Side-chain edits in a nanobody against RimM

The target is ribosome maturation factor RimM from Bacteroidales: MIREEEVIYIGRITRYRGIIGEVELQFTNDAFDRGEAEYLVLKRDGILVPYFWEEYRFKNDSTVILKLVDIDTEAAAKRLVGAEVFYPAAAISEEDADTLPSLKALVGFEVSDQQDSSLGRITDVDDSSVNILLSLSSGHLIPYHDDFLLHYDLQKKILQLNLPEGILDLI

The starting nanobody, numbered sequentially along its chain, is: QLQLVESGGGLVQAGGSMRLSCAASGSSNVVMDGWHRQAPGKQRELVAAIGDGKTTYDDSVKGRFTISRDNTKNTVYLQMNSLKVEDTAVYYCARLTRDGSKFNAYWGQGTQVTVSS

Co-folded model of the target and the binder:
């Protein structure tokens, strides 16, 4: 039996499609496209029920057309419309589970350089342009680039960066 | 070859105003610009910085100084109001540029600002 803490919400079945049992999944989380499991979990009458997929294809950036194993008729697909859809949390790689949902989640993190010297706490993240800027509690701005990243920890709220010499001269 | 040239410095009475300009030569992906200052016997310190849509100021100048950028003239300004004798320093502009993942910092030669009582 599948418990709620073992799954993450990814979306909802919004339509059935055609006569062979396809459904449309409108998703807010694309873990199913990145993870290792080949099944989804649908909430049916308050119960979490696994459904293996045969195939899926993207309709757009928020919707997939999904064929589930043993869902082979229009009537079977229609019964799934409205179901909340989840993905097994254990099937998400540790790398994906540790991925920041956005750079703005760095607000509140303590930043250090490659020598573990503190640069301050992030008070704001400007990701409105290609040049991502972190505002620090010291009043300084530092650029962020993935190539600087040495380490981060979401629980401890720490960020360690290898800043090029030219940037250190400005802070 | 990016070069930065400051202008607009000089002598001003306490309580007065002055506008510094930093003209940049060359085209590149600008990450941020800043003004720094160095008073006699002191370390160089950040005064103000500007990126795309973001500005920051040292607490000692907040509310009195304004940094701005005119991209059409490739020029960065520092408007200094309500000047104090403590603002006397050599003011340097600096620019951080990016070429892919490579970041480069450039400094001007500085312009003297002297605030008399």

All structures and binding changes here are computational predictions, not measurements.

1. For the V31T and F103V variant, the predicted strength of binding shrinks sharply. In the parent, here the starting design, V31 in CDR1 rests against target N131, and F103 in CDR3 lies among target P143, H145, F148 and I167. Threonine adds polarity and valine removes a broad aromatic surface, so either edit could be costly. The candidate cannot be placed reliably on the target, leaving no contacts to compare. The parent stays.

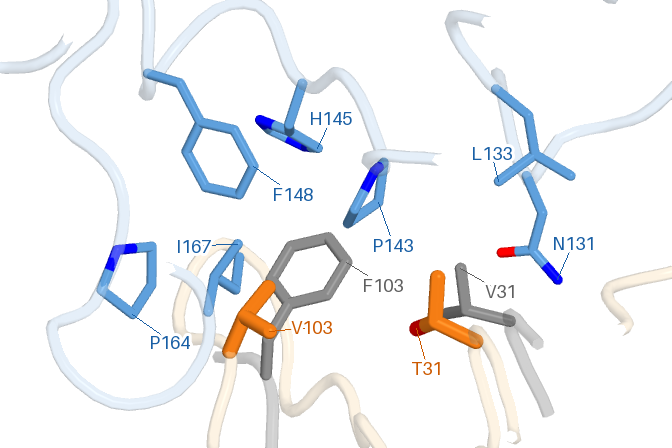
V31T and F103V near target N131, P143, H145, F148 and I167, with old side chains gray, new ones orange and target residues blue. Each close-up shows one of several predicted models, with close polar atoms joined by dashes; only those that persist from model to model count as bonds in the text.

2. With V31L alone, modelled binding deteriorates greatly relative to the parent, which is kept. Again there is no trustworthy placement, so the fate of the contact with target N131 is unknown. Leucine is hydrophobic like valine, but it is longer and branches farther from the backbone. This suggests that shape matters at binder position 31.

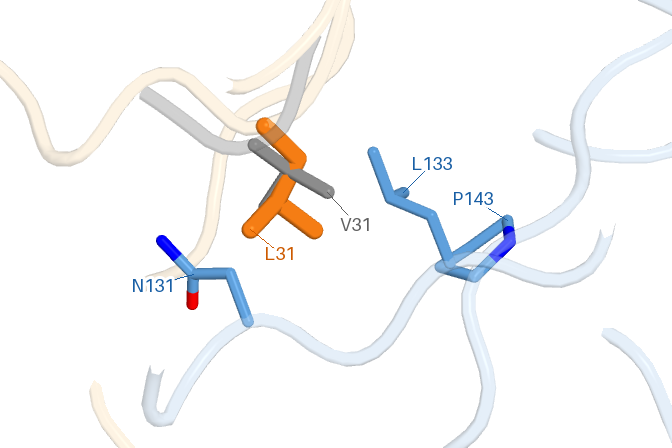
V31L beside target N131, L133 and P143.

3. When M32L and A105V are introduced, the predicted complex is tighter. In CDR1, M32 touches target L141 and L170, whereas L32 sits against the strand residues L133 and L141. In CDR3, V105 keeps alanine's contacts with target G166 and L170 and adds I167, while binder W107 gains target D169. Better filling of a hydrophobic surface is a plausible cause, though neither edit can be credited alone. This candidate becomes the parent.

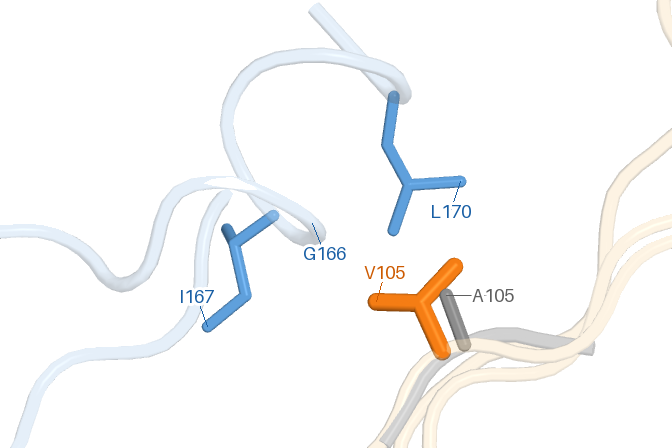
A105V with target G166, I167 and L170.

4. When you put R98K into the binder, predicted affinity falls. R98, in CDR3, hydrogen-bonds to target N131 and the backbone of V130, while lysine bonds to target H145 instead. The positive charge is preserved, so the loss probably reflects arginine's reach and its flat guanidinium group, which can donate hydrogen bonds in several directions. The parent keeps R98.

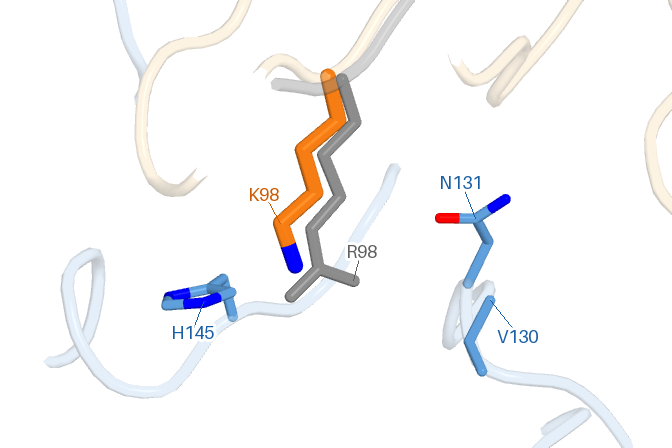
R98K with target V130, N131 and H145.

5. For the V30L and K54M variant, the computed strength of binding stays about level. In CDR2, methionine trades lysine's salt bridge to target D124 for packing along target D124, V125, D126, S135 and L141. Binder L30 makes a backbone hydrogen bond to target N131, which V30 only grazes, and the backbone of binder G53 bonds to target D126. Meanwhile, binder N29 loses target N131 and binder L32 loses target L133. Gains and losses may cancel, and the parent stays.

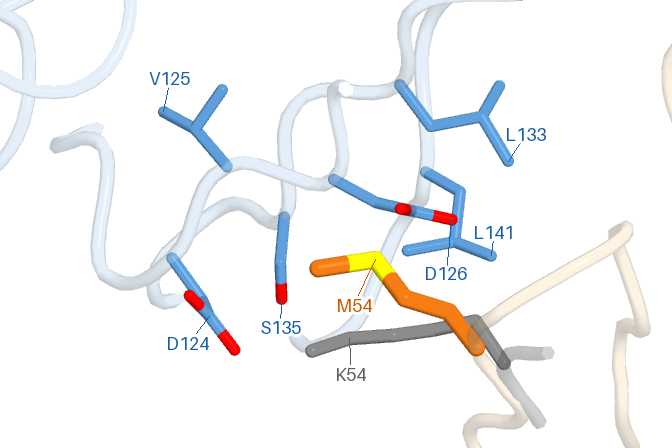
K54M with target D124, V125, D126, S135 and L141.

6. With K54D and S101R, modelled binding persists nearly unchanged. D54 gives up the salt bridge to target D124 and lies against target L141 and D126, the latter a like charge. In CDR3, S101 only brushes target H145 and D147, while R101 forms a salt bridge with D147. A favorable charge pair may be offsetting an unfavorable one, but the effects are not separated. Neither edit is carried forward.

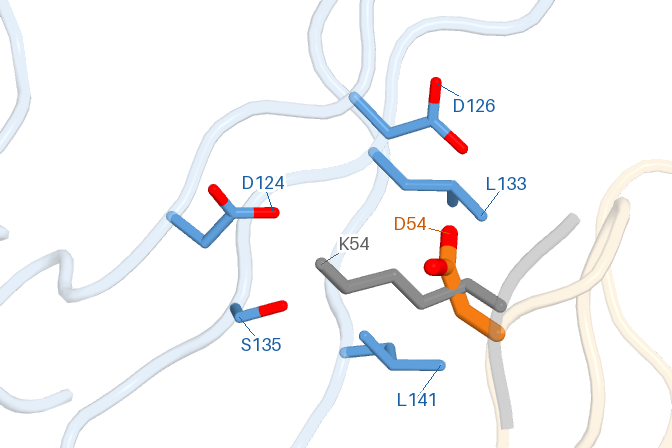
K54D near target D124, D126 and L141.

7. When G53S is introduced, the complex is predicted to be tighter. Glycine at this CDR2 position has no lasting contact with the target, whereas serine hydrogen-bonds to target D126 and S128. A small hydroxyl group seems well suited to this polar patch, where a strand gives way to a loop, because it adds hydrogen bonding with little bulk. This candidate becomes the parent.

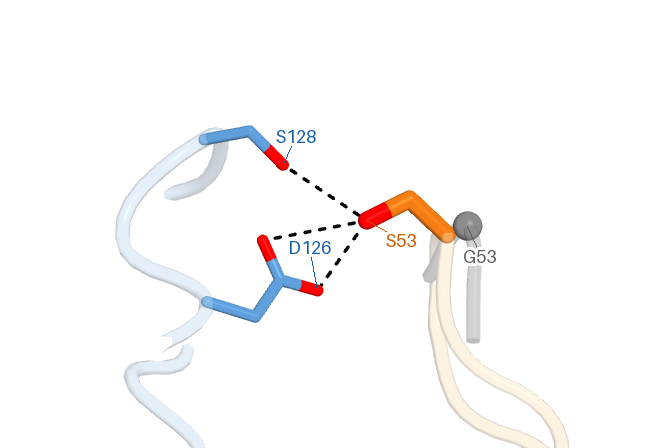
G53S with target D126 and S128.

8. When you put D52R into the binder, expected affinity falls. D52, in CDR2, touches and hydrogen-bonds to target S129. Arginine still touches S129 but bonds to the backbone of target S128. Binder S53 loses its own bond to S128, and binder S101 loses its bond to target D147. The long, positive side chain appears to disturb a network that short ones serve better. The parent keeps D52.

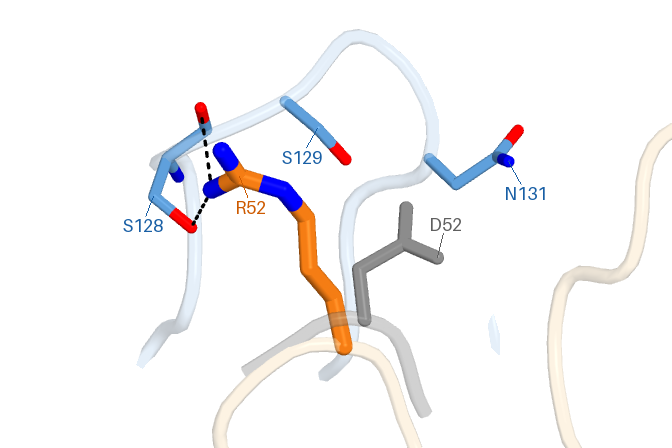
D52R beside target S128, S129 and N131.

9. For the G51H variant, the predicted strength of binding shrinks greatly. G51, in CDR2, scarcely reaches target L133. Histidine presses against it and hydrogen-bonds to the backbone of target N131. However, binder V30 and D52 lose their hydrogen bonds to target N131 and S129, respectively, and binder L32 leaves L133. The ring probably crowds its neighbors out of place, so its new contacts cost more than they supply. G51 stays.

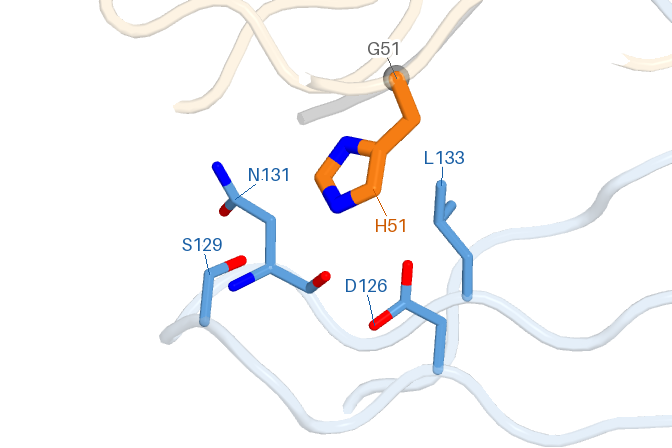
G51H among target D126, S129, N131 and L133.

10. With K54Y, computed binding deteriorates severely, and the parent is retained. Tyrosine keeps lysine's contact with target L141 and adds L133, but forfeits the salt bridge to D124. Binder T56 loses target G139 and L141, and binder framework residue L46 shifts from target H140 to I171. Since the candidates carrying M54 or D54 hold level without that salt bridge, the ring's bulk is a likelier cause than lost charge alone.

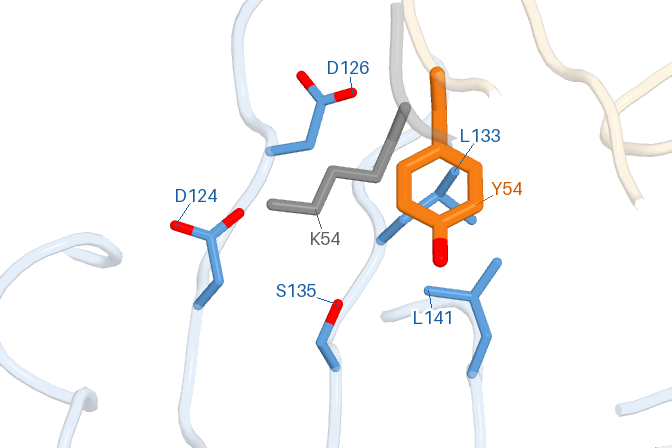
K54Y with target D124, D126, L133 and L141.

11. When V31L is introduced into the present parent, the modelled complex is weaker. Leucine touches target N131 just as valine does, but binder V30 loses its backbone hydrogen bond to that residue. Binder D52 no longer packs against target S129, and binder S101 releases target D147, although binder R98 gains a bond to target H145. The longer side chain may nudge the surrounding loops out of position, which would also fit candidate 2. V31 stays.

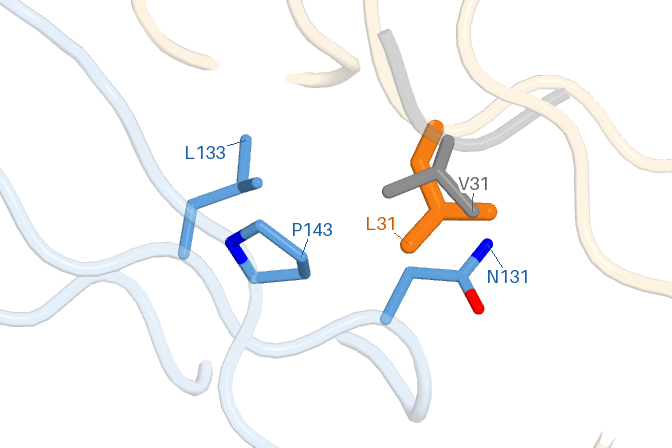
V31L with target N131, L133 and P143.

12. When you put K54Y and T56Q into the binder, predicted affinity falls steeply. Y54 retains target L141 but has no salt bridge to D124. In CDR2, T56 bonds to the backbone of target G139 and rests on L141, while glutamine does neither and merely skims target I171. Binder L46 again moves from target H140 to I171. K54Y is very damaging alone, so glutamine's share is uncertain. Both edits are dropped.

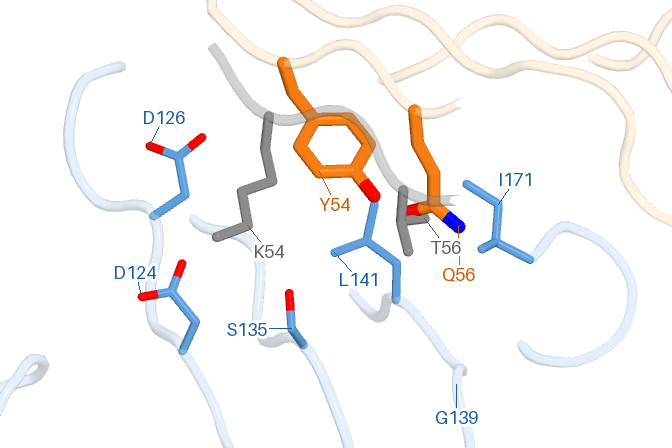
K54Y and T56Q near target D124, G139, L141 and I171.

13. For the S101R and F103E variant, the expected strength of binding roughly persists. E103 keeps phenylalanine's contacts with target F148 and P164 and exchanges H145 for I167. R101 abandons serine's hydrogen bond to target D147 for another region, touching target F27, D30 and F58 and bonding backbone to backbone with D61. Binder R98 gains a salt bridge to target D30. These contacts may compensate for the missing ring, so F103 is not shown to be dispensable. The parent stays.

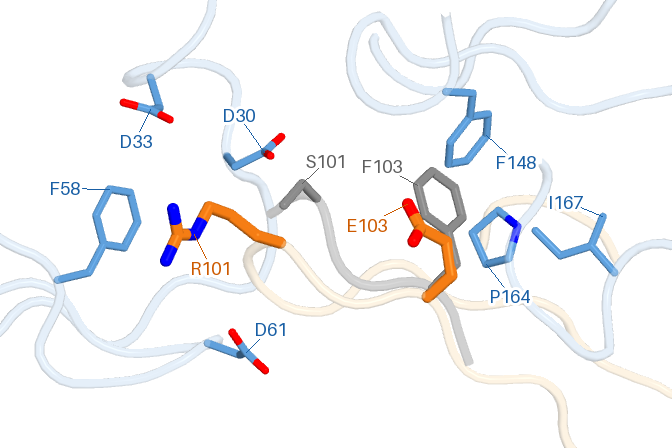
S101R and F103E, with the old binder laid onto the new pose, near target D30, F58, D61, F148, P164 and I167.

14. With V31N and V105Y, modelled binding deteriorates sharply. N31 still touches target N131 but is polar where valine is hydrophobic, and binder D52 loses its packing against target S129. Y105 keeps target G166 and L170 while losing I167, perhaps because the ring cannot settle where valine does. Either edit could be responsible, and neither is kept.

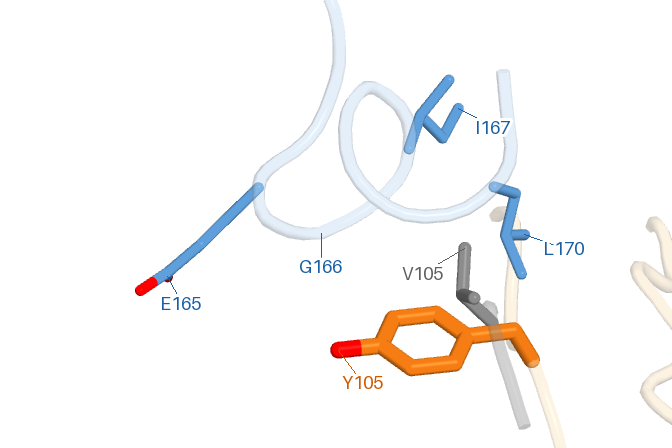
V105Y beside target E165, G166, I167 and L170.

15. When T56Y is introduced, the predicted complex is tighter. Tyrosine gives up threonine's hydrogen bond to the backbone of target G139, but spreads across target G139, H140 and L141 and hydrogen-bonds to H140. A flat ring with a polar tip seems to suit this strand, enough to outweigh binder L46 leaving H140 and binder S53 losing its bond to target S128. This candidate becomes the parent.

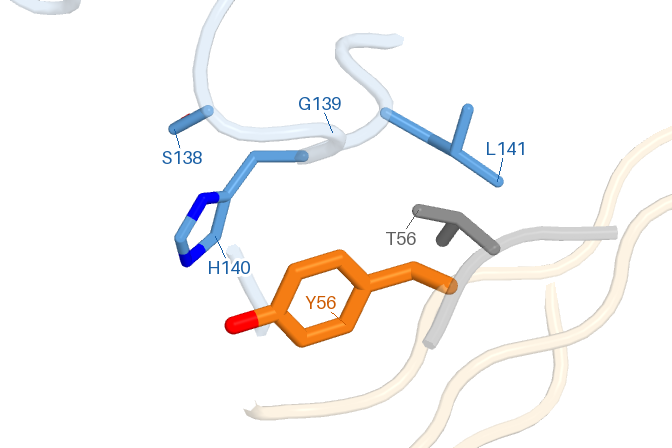
T56Y with target S138, G139, H140 and L141.

16. When you put V30D into the binder, computed affinity holds about steady. Both valine and aspartate at this CDR1 position hydrogen-bond to target N131 through their backbone. That probably explains why a large change in side-chain chemistry matters so little. The parent keeps V30.

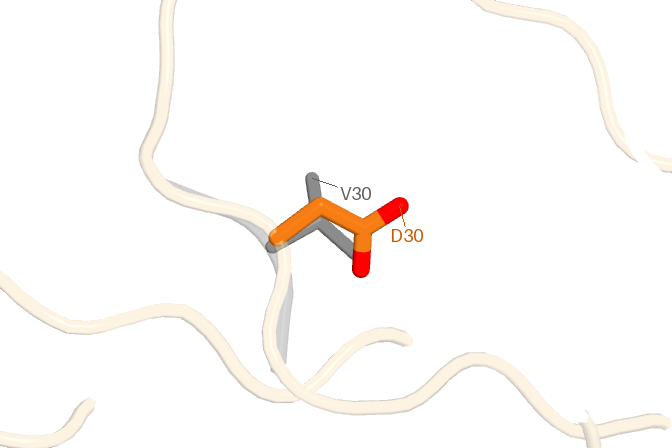
V30D, with no target residue near enough to be drawn.

The best design overall is candidate 15, which carries M32L, G53S, T56Y and A105V. It has a confidently modelled interface and is predicted to bind far better than the start: QLQLVESGGGLVQAGGSMRLSCAASGSSNVVLDGWHRQAPGKQRELVAAIGDSKTYYDDSVKGRFTISRDNTKNTVYLQMNSLKVEDTAVYYCARLTRDGSKFNVYWGQGTQVTVSS

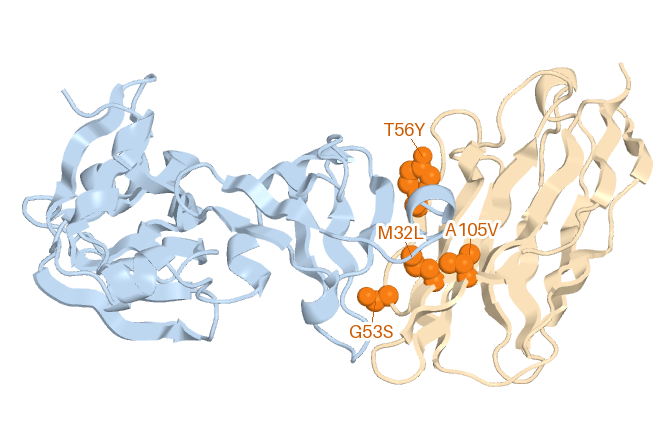
The whole final complex, with the target pale blue, the binder pale orange and side chains that differ from the start as orange spheres.

Against this target, the predictions favor medium-sized hydrophobic side chains flanked by aromatic ones. Binder L32 covers target L133 and L141, while binder L96 and V105 meet the helical target residues I167 and L170. Binder F103 lies against target H145, F148 and P164, and binder Y56 lies along the target strand from G139 to L141. In the binder's framework, H36 and W107 engage target D169 and L170, though these positions, like L96, are untested by edits.

Along the target's polar stretch from D124 to N131, the predictions favor well-placed hydrogen bonds. Short polar side chains suit binder positions 52 and 53, with aspartate meeting target S129 and serine meeting target D126, while arginine at 98 reaches the backbone of target V130. Binder K54 pairs with target D124, although methionine and aspartate are tolerated there alongside other edits. Binder positions 30 and 101 appear permissive.

The predictions also favor keeping valine at binder position 31 and glycine at 51, and avoiding arginine at 52, tyrosine at 54 and lysine at 98. Added bulk seems to help where it has a surface to lie on, and to hurt where it crowds neighboring residues off the target.